Minibinder substitutions against a Eucalyptus grandis MORF domain protein

The target was the MORF/ORRM1/DAG-like MORF domain-containing protein from Eucalyptus grandis.

Target sequence: MHWLVVMEGPEGDPTRDEIIDTYIKTVAQVVKSEEKARSKIYTVDTEPYYFAFGVNVFPKLAFKLAGLPRVRWVVVDAYLPLRKGCGAWKL

Starting minibinder: MSVLREIKIQKRKNGGEFSSPFEPHPVAIPEEGRKITIDELKELAQILLFAYAKYFGIDMEKYNDLKFIPLSDNELIAINSDGEEFYVELLN

The two are predicted to dock like this:
């Protein structure tokens, strides 16, 4: 199942790579591996609109993500099934 | 303890009838008793409408400064910079 994870805005002025590393480390808190975390993230947004990423995980892991301190929201990516042929983004 | 709340979004144009092929958007809530405020519904509407624009190839700048008209504790209208209106309801 695909979920959008919305993070608290980053502190300071991090680079895109630093923001993506934060996303990876956030997922790694629940899957216990940065390698697995990278494999679960299918899209990233760093700016200008919002700080969010997409993960492909079962609902149990999505609820664990929703409980993390810097996670604002975890919502089902409901538009992805409507847009057939939408592929995963590379990190 | 953990629950899914659902958010319905419908679109209209030029004051027409609200409609949408969109399924409700489940939100993962870690604690069942957590209440979602109208200000938080605005945040969720912003997030979901950015995702809408992204997946349908619409210019996301149109959704950068949404106007919100609260209708009740769990309902609002969101209006983008083109004047497109979206009805947003927190279900359950």
């Amino acid at each position: 199942m695909h979920w959008l994870v919305v993070m608290e805005g980053p502190e300071g002025d991090p680079t895109r790579d630093e923001i993506i590393d934060t996303y990876i480390k956030t997922v790694a808190q629940v899957v216990k591996s940065e390698e697995k975390a990278r494999s679960k993230i299918y899209t990233v947004d760093t700016e200008p609109y919002y700080f969010a990423f997409g993960v492909n995980v079962f609902p149990k892991l999505a609820f664990k993500l929703a409980g993390l301190p810097r996670v604002r929201w975890v919502v089902v990516d409901a538009y992805l099934p409507l847009r057939k042929g939408c592929g995963a983004w590379k990190l | 303890m953990s629950v899914l709340r659902e958010i319905k979004i419908q679109k209209r144009k030029n004051g027409g009838e609200f409609s949408s092929p969109f399924e409700p958007h489940p939100v993962a809530i870690p604690e069942e008793g957590r209440k979602i405020t109208i200000d938080e519904l605005k945040e969720l509407a912003q997030i979901l409408l950015f995702a809408y624009a992204k997946y349908f190839g619409i210019d996301m700048e149109k959704y950068n400064d949404l106007k919100f008209i609260p209708l009740s504790d769990n309902e609002l209208i969101a209006i983008n910079s083109d004047g497109e209106e979206f009805y947003v309801e927190l279900l359950n």

All structures and outcomes here were computed predictions, and none was measured in a lab.

The first mutant combined Val3→Ser in the binder's first strand with Tyr55→His in its first helix. Val3 had only grazed target Phe63, while Tyr55 had lain against target Asp77, Tyr79, Leu80, Arg83 and Cys86, with hydrogen bonds to Asp77 and Arg83. The calculation had no real preference, and the starting design was kept. Ser3 remained marginal, and His55 touched target Tyr79, Leu80 and Arg83, bonding to the backbones of Tyr79 and Arg83. These bonds, with small gains elsewhere, may have offset the lost contacts.

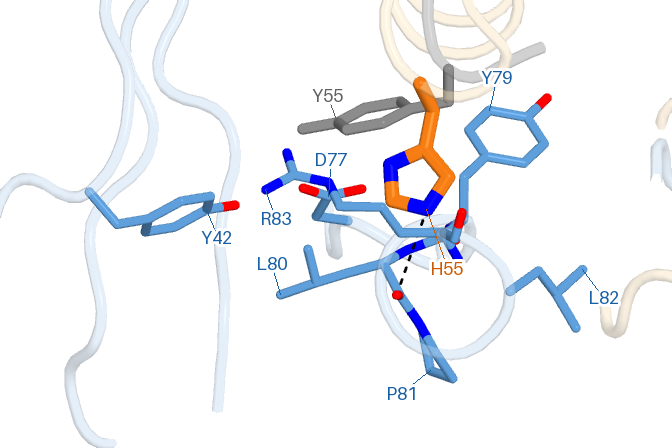
Binder Tyr55→His, with the old side chain in gray, the new one in orange, and target residues including Asp77, Tyr79 and Arg83 in blue. These views use one predicted model apiece and draw its polar contacts as dashes; the text follows the consensus of the predictions, so the two can differ.

Ile47→Tyr changed a residue of the binder's first helix that had rested on target Val6 and Trp73. The mutant was disfavored and was dropped. The tyrosine reached target Leu4, Val6, Tyr50 and Ala52 but no longer met Trp73. A compact aliphatic side chain probably fitted this spot better than a long ring with a polar tip, even though the ring touched more residues.

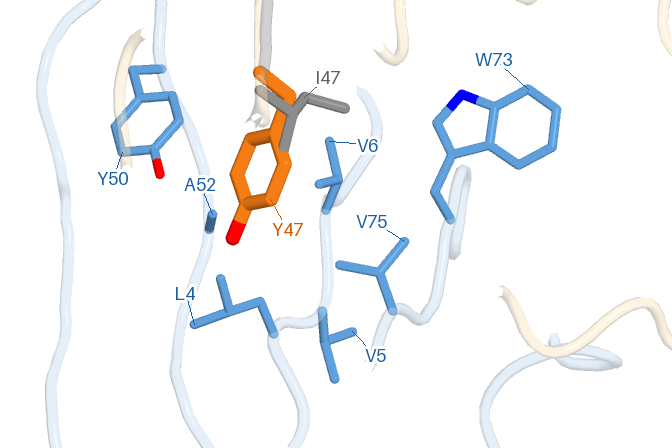
Binder Ile47→Tyr among target Leu4, Val6, Tyr50, Ala52 and Trp73.

Val3→Tyr put an aromatic ring in the binder's first strand, where valine had made only glancing contact with target Phe63. It was neither favored nor disfavored, and valine stayed. The ring engaged Phe63 no more closely, suggesting that this position was too peripheral to use the extra bulk. New contacts from binder Ile9, Lys11 and Ser20 to target Trp89 brought no net benefit.

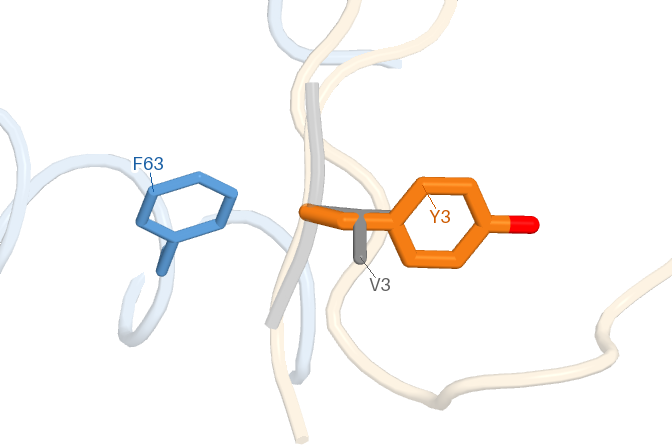
Binder Val3→Tyr beside target Phe63.

Met1→Gly was paired with Tyr55→His. Met1, at the binder's N-terminus, had no stable partner, whereas Tyr55 had sat against the target loop from Asp77 to Cys86. The pair came out about level with the best design so far and was not adopted. Gly1 also found no partner, and His55 touched only target Tyr79, hydrogen-bonding to its backbone. Much of the tyrosine's wider network therefore seemed dispensable.

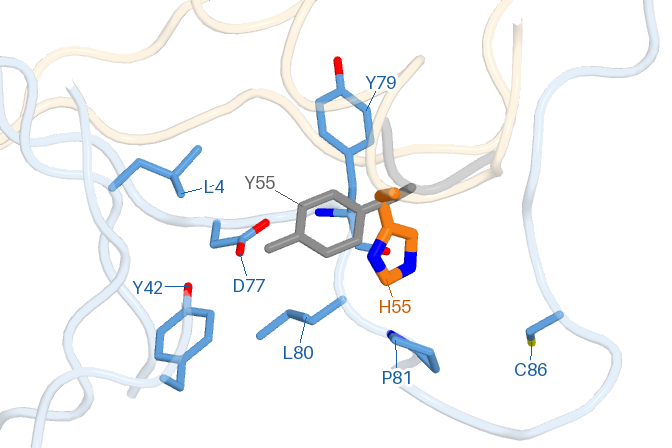
Binder Tyr55→His with target Asp77, Tyr79, Leu80 and Cys86.

In the binder's first helix, Tyr52→Arg replaced a ring that had leaned on target Tyr79. The calculation was indifferent, so the substitution was left out. Arginine still lay against Tyr79, plausibly because its long chain and flat charged group can also cover an aromatic surface. Binder Tyr55 lost its contacts with target Asp77 and Leu80, while binder Met60 gained one with target Tyr50.

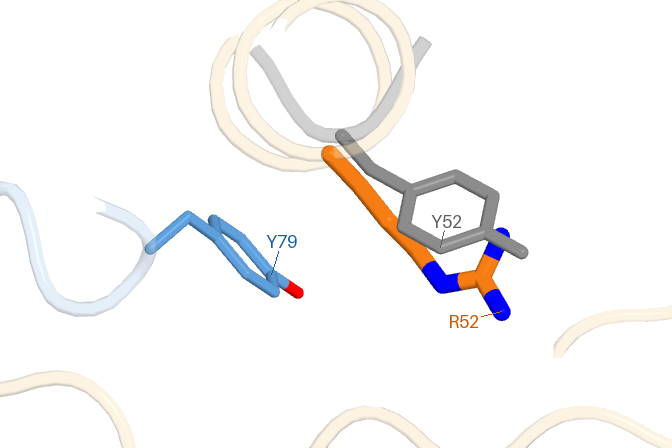
Binder Tyr52→Arg next to target Tyr79.

Leu44→Val shortened a side chain in the same helix that had pressed against target Trp73. The calculation strongly disfavored it, and leucine was retained. Valine still touched Trp73, but binder Phe22 left target Leu82, binder His25 lost its hydrogen bond to target Tyr79, and binder Ala28 stopped packing against target Val74. The shorter, β-branched residue, which suits helices less well, may have changed how the whole binder was seated.

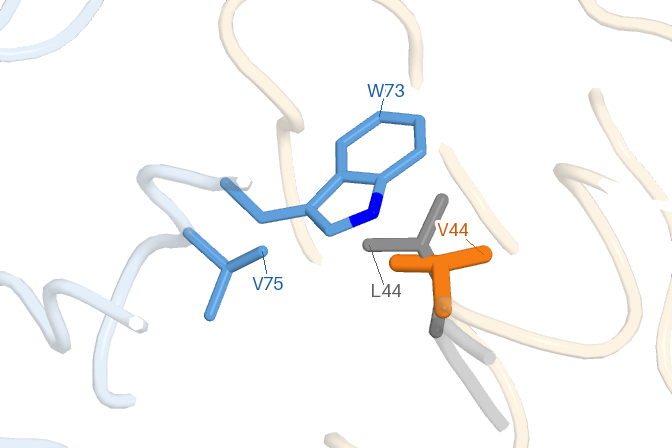
Binder Leu44→Val with target Trp73 and Val75.

One helical turn earlier, Glu40→Tyr exchanged an acidic binder residue that had also contacted target Trp73. This mutant was heavily disfavored and was discarded. The prediction could not place the binder reliably, so no new contacts could be read. The ring may have crowded Trp73, or the negative charge may have mattered near target Arg72, but both explanations were guesses.

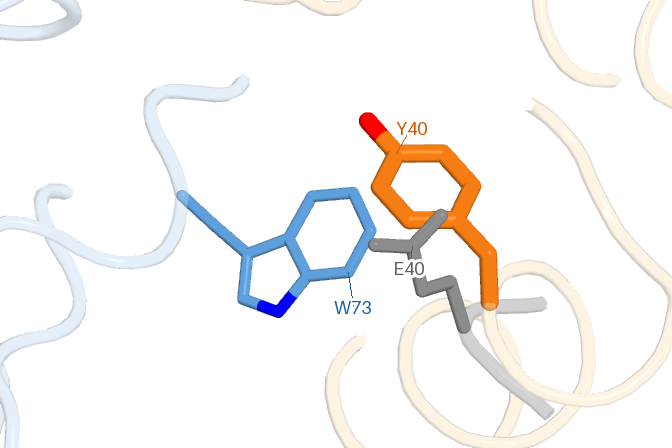
Binder Glu40→Tyr and target Trp73.

Arg34→Lys kept the positive charge on a binder loop residue that had just brushed target Trp73. The substitution was disfavored by the calculation, leaving the starting design in place. Lysine made no consistent contact with the target. So small a difference did not explain the result well, although arginine's flat guanidinium group may have been the better neighbor for an indole ring.

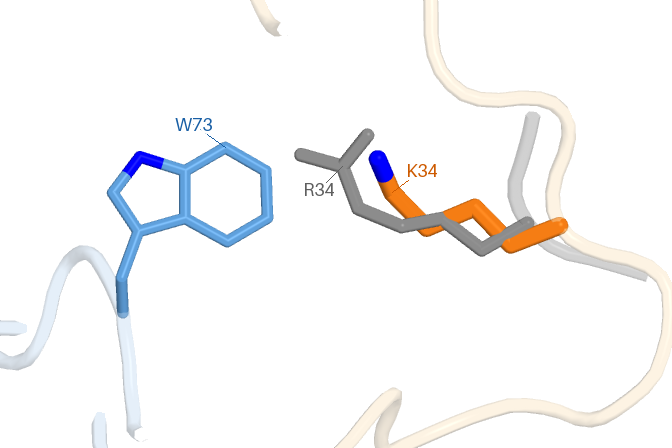
Binder Arg34→Lys near target Trp73.

Ala28→Gly removed a methyl group from the binder's second strand. The alanine had nestled against target Phe63 and Val74 and shared a backbone hydrogen bond with Val74. The mutant was disfavored by a wide margin and was not kept. The backbone bond survived, but both packing contacts disappeared, as did that between binder Pro30 and target Ala66. Glycine probably left a hydrophobic gap and loosened the strand where it paired with the target.

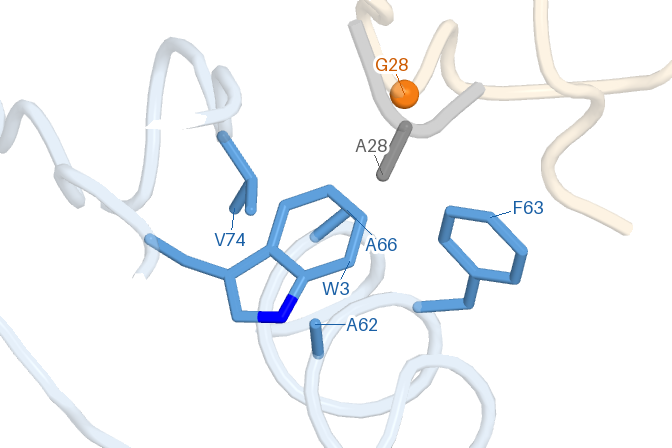
Binder Ala28→Gly with target Trp3, Phe63, Ala66 and Val74.

The next mutant joined Val3→Ser to Ile29→Val in the binder's second strand. Both old residues had lightly touched target Phe63, and Ile29 had also skimmed target Trp73. The calculation saw little difference, and neither substitution was carried forward. Ser3 settled against Phe63 as binder Ser2 left it, and Val29 kept only a faint contact there. These small side chains appeared able to trade minor contacts at little cost.

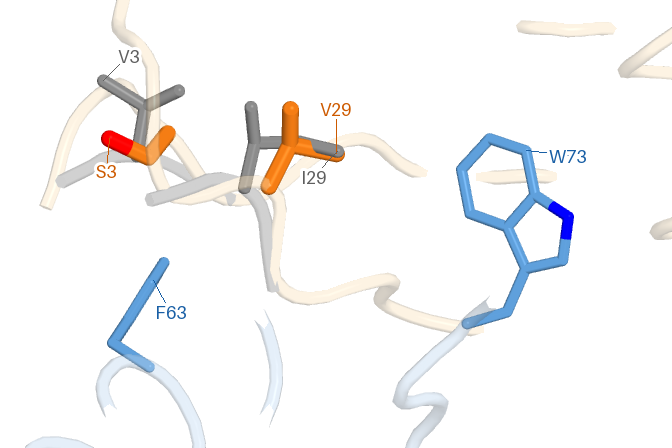
Binder Ile29→Val and Val3→Ser with target Phe63 and Trp73.

Ile29→Phe enlarged that same binder residue, which had been in loose contact with target Phe63 and Trp73. The calculation disfavored the change, and isoleucine remained. The ring did pack against Trp73, and binder Tyr55 reached target Leu82 but lost its hydrogen bond to target Asp77. Binder Phe22 and His25 parted from target Leu82 and Ala78, respectively. Making room for the ring may have shifted the strand, outweighing the local gain.

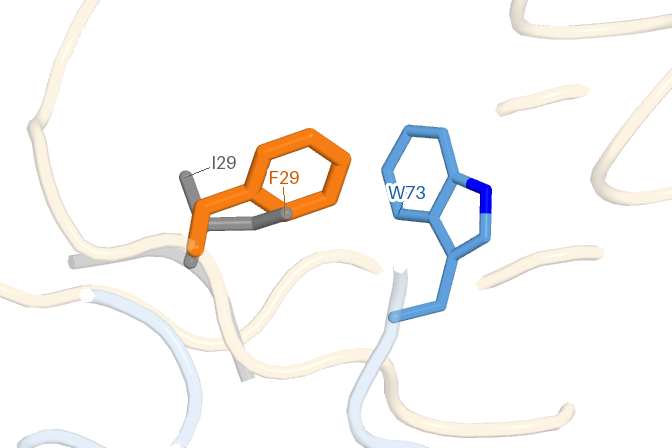
Binder Ile29→Phe beside target Trp73.

His25→Gly in the binder's second strand came together with Lys54→Val in its first helix. His25 had touched target Ala78 and Tyr79, hydrogen-bonding to the latter. Lys54 had formed a salt bridge with target Asp45, a hydrogen bond with Thr43, a backbone bond with Arg83 and a contact with Trp89. The pair was strongly disfavored and was set aside. Gly25 scarcely reached the target, and Val54 met only target Tyr50. Losing the lysine's polar bonds and making the strand more flexible were both plausible causes, and this mutant could not separate them.

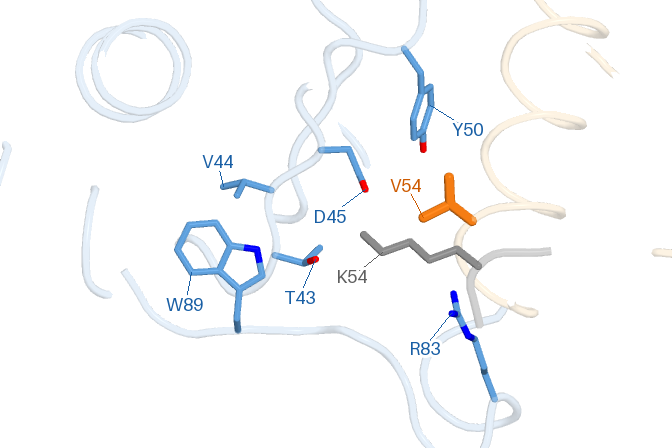
Binder Lys54→Val with target Thr43, Asp45, Tyr50, Arg83 and Trp89.

Glu23→Val, in a binder loop, was tested with Tyr55→His. Glu23 had hardly touched target Ala78, and Tyr55 had engaged target Asp77, Tyr79, Leu80, Arg83 and Cys86. The outcome was essentially neutral, so the starting sequence remained the best design so far. Val23 found target Trp89, while His55 kept Tyr79 and hydrogen-bonded to Arg83. New binder contacts with target Lys90 and Leu91 perhaps helped balance the departure of binder Phe22 from target Tyr79 and Leu82.

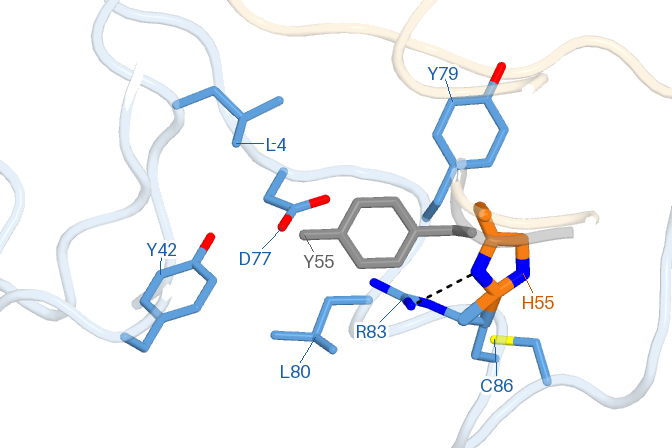
Binder Tyr55→His among target Asp77, Tyr79, Leu80, Arg83 and Cys86.

Another mutant combined His25→Val with Glu40→Asp. On the binder's second strand, His25 had contacted target Ala78 and hydrogen-bonded to target Tyr79; on its first helix, Glu40 had rested on target Trp73. The calculation favored this mutant, which became the best design so far, and both substitutions were carried forward. Val25 kept Ala78 but gave up Tyr79, Asp40 stayed on Trp73, and binder Arg34 now packed against that tryptophan too. Valine's preference for strands may have steadied the pairing with the target, or the shorter acid may have made room for Arg34. Neither substitution was tested alone.

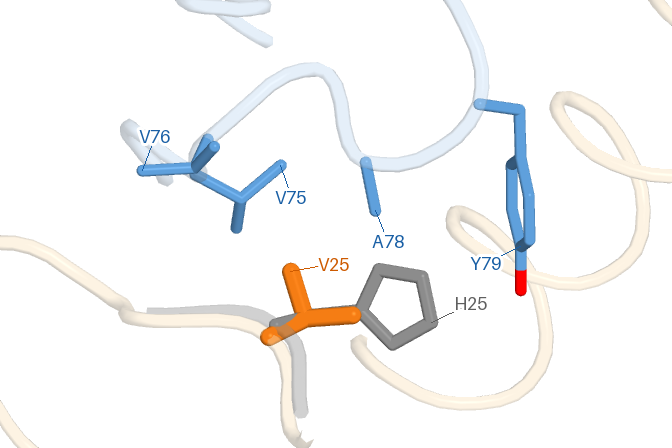
Binder His25→Val with target Val75, Val76, Ala78 and Tyr79.

Tyr55→His was then made by itself on this new background, where the binder's tyrosine had touched target Tyr79 and Leu80 and hydrogen-bonded to the Leu80 backbone. Neither version was clearly favored, and tyrosine was kept. Histidine preserved both packing contacts without the hydrogen bond, while binder Ile9, Phe22 and Tyr52 gained contacts with target Trp89. Either ring apparently sufficed to cover this part of the target loop.

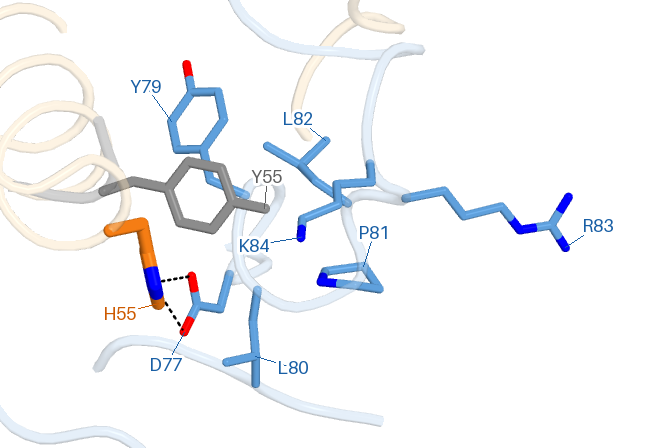
Binder Tyr55→His alongside target Asp77 and Tyr79 through Lys84.

Ser2→Phe altered the binder's N-terminal loop, where serine had sat against target Phe63. This mutant was disfavored relative to the best design so far and went no further. The ring spread over target Phe63, Ala66 and Gly67, but binder Pro30 lost its hold on Ala66 and Gly67, and binder Val27 left target Trp73. The phenylalanine seemed to compete for a surface that the binder already covered.

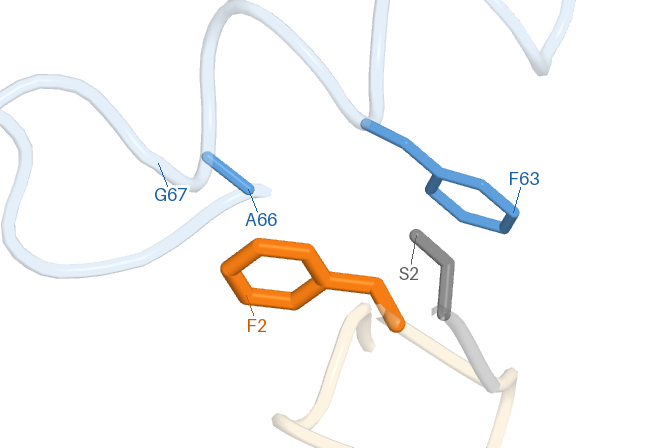
Binder Ser2→Phe with target Phe63, Ala66 and Gly67.

Glu61→Asp shortened an acidic residue in the binder's second helix that had hydrogen-bonded to target Tyr49. The substitution was favored by the calculation and was adopted. Aspartate kept the hydrogen bond and also packed against Tyr49. With one less methylene, it probably held the tyrosine closer and had less flexibility to lose in doing so.

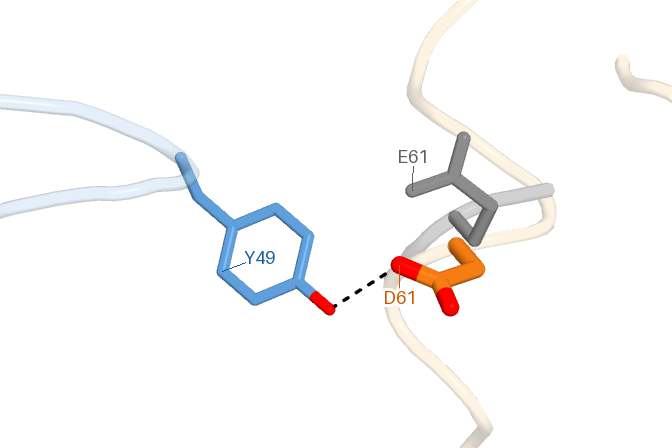
Binder Glu61→Asp next to target Tyr49.

The best design overall carried His25→Val, Glu40→Asp and Glu61→Asp. The calculation favored it over the starting design, and its interface was predicted with confidence.

Final minibinder: MSVLREIKIQKRKNGGEFSSPFEPVPVAIPEEGRKITIDDLKELAQILLFAYAKYFGIDMDKYNDLKFIPLSDNELIAINSDGEEFYVELLN

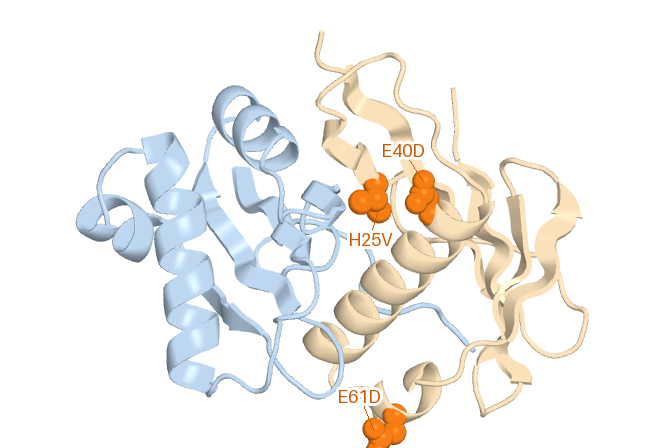
The whole final complex, with the target in pale blue, the binder in pale orange and the side chains that differ from the start as orange spheres.

Taken together, the predictions favored a binder whose second strand paired with the target, through backbone bonds from binder Pro26 and Ala28 to target Val76 and Val74. Binder position 28 needed the methyl group of alanine against target Phe63. Around target Trp73, the preferred binder residues were the aliphatic Leu44 and Ile47, along with arginine over lysine at position 34. A short acid at binder position 40 was favored in combination with valine at 25, and in the final model binder Asp40 and Glu43 both formed salt bridges with target Arg72.

Farther along, the predictions favored aspartate at binder position 61 against target Tyr49. The best design also retained Lys54 opposite target Thr43 and Asp45, though its contribution was never isolated. Binder aromatics covered target Tyr79 and Trp89, and this region was more forgiving, accepting arginine at binder position 52 and histidine at 55 without improvement.

The changes to avoid, on these predictions, were glycine at binder position 28, valine at 44, tyrosine at 40, and the combination of Gly25 with Val54. Large aromatic rings at binder positions 2, 29 and 47 were also disfavored, though less severely. Each made new contacts while existing ones were lost, which suggested that preserving the fit of the strand and helix mattered more than adding bulk.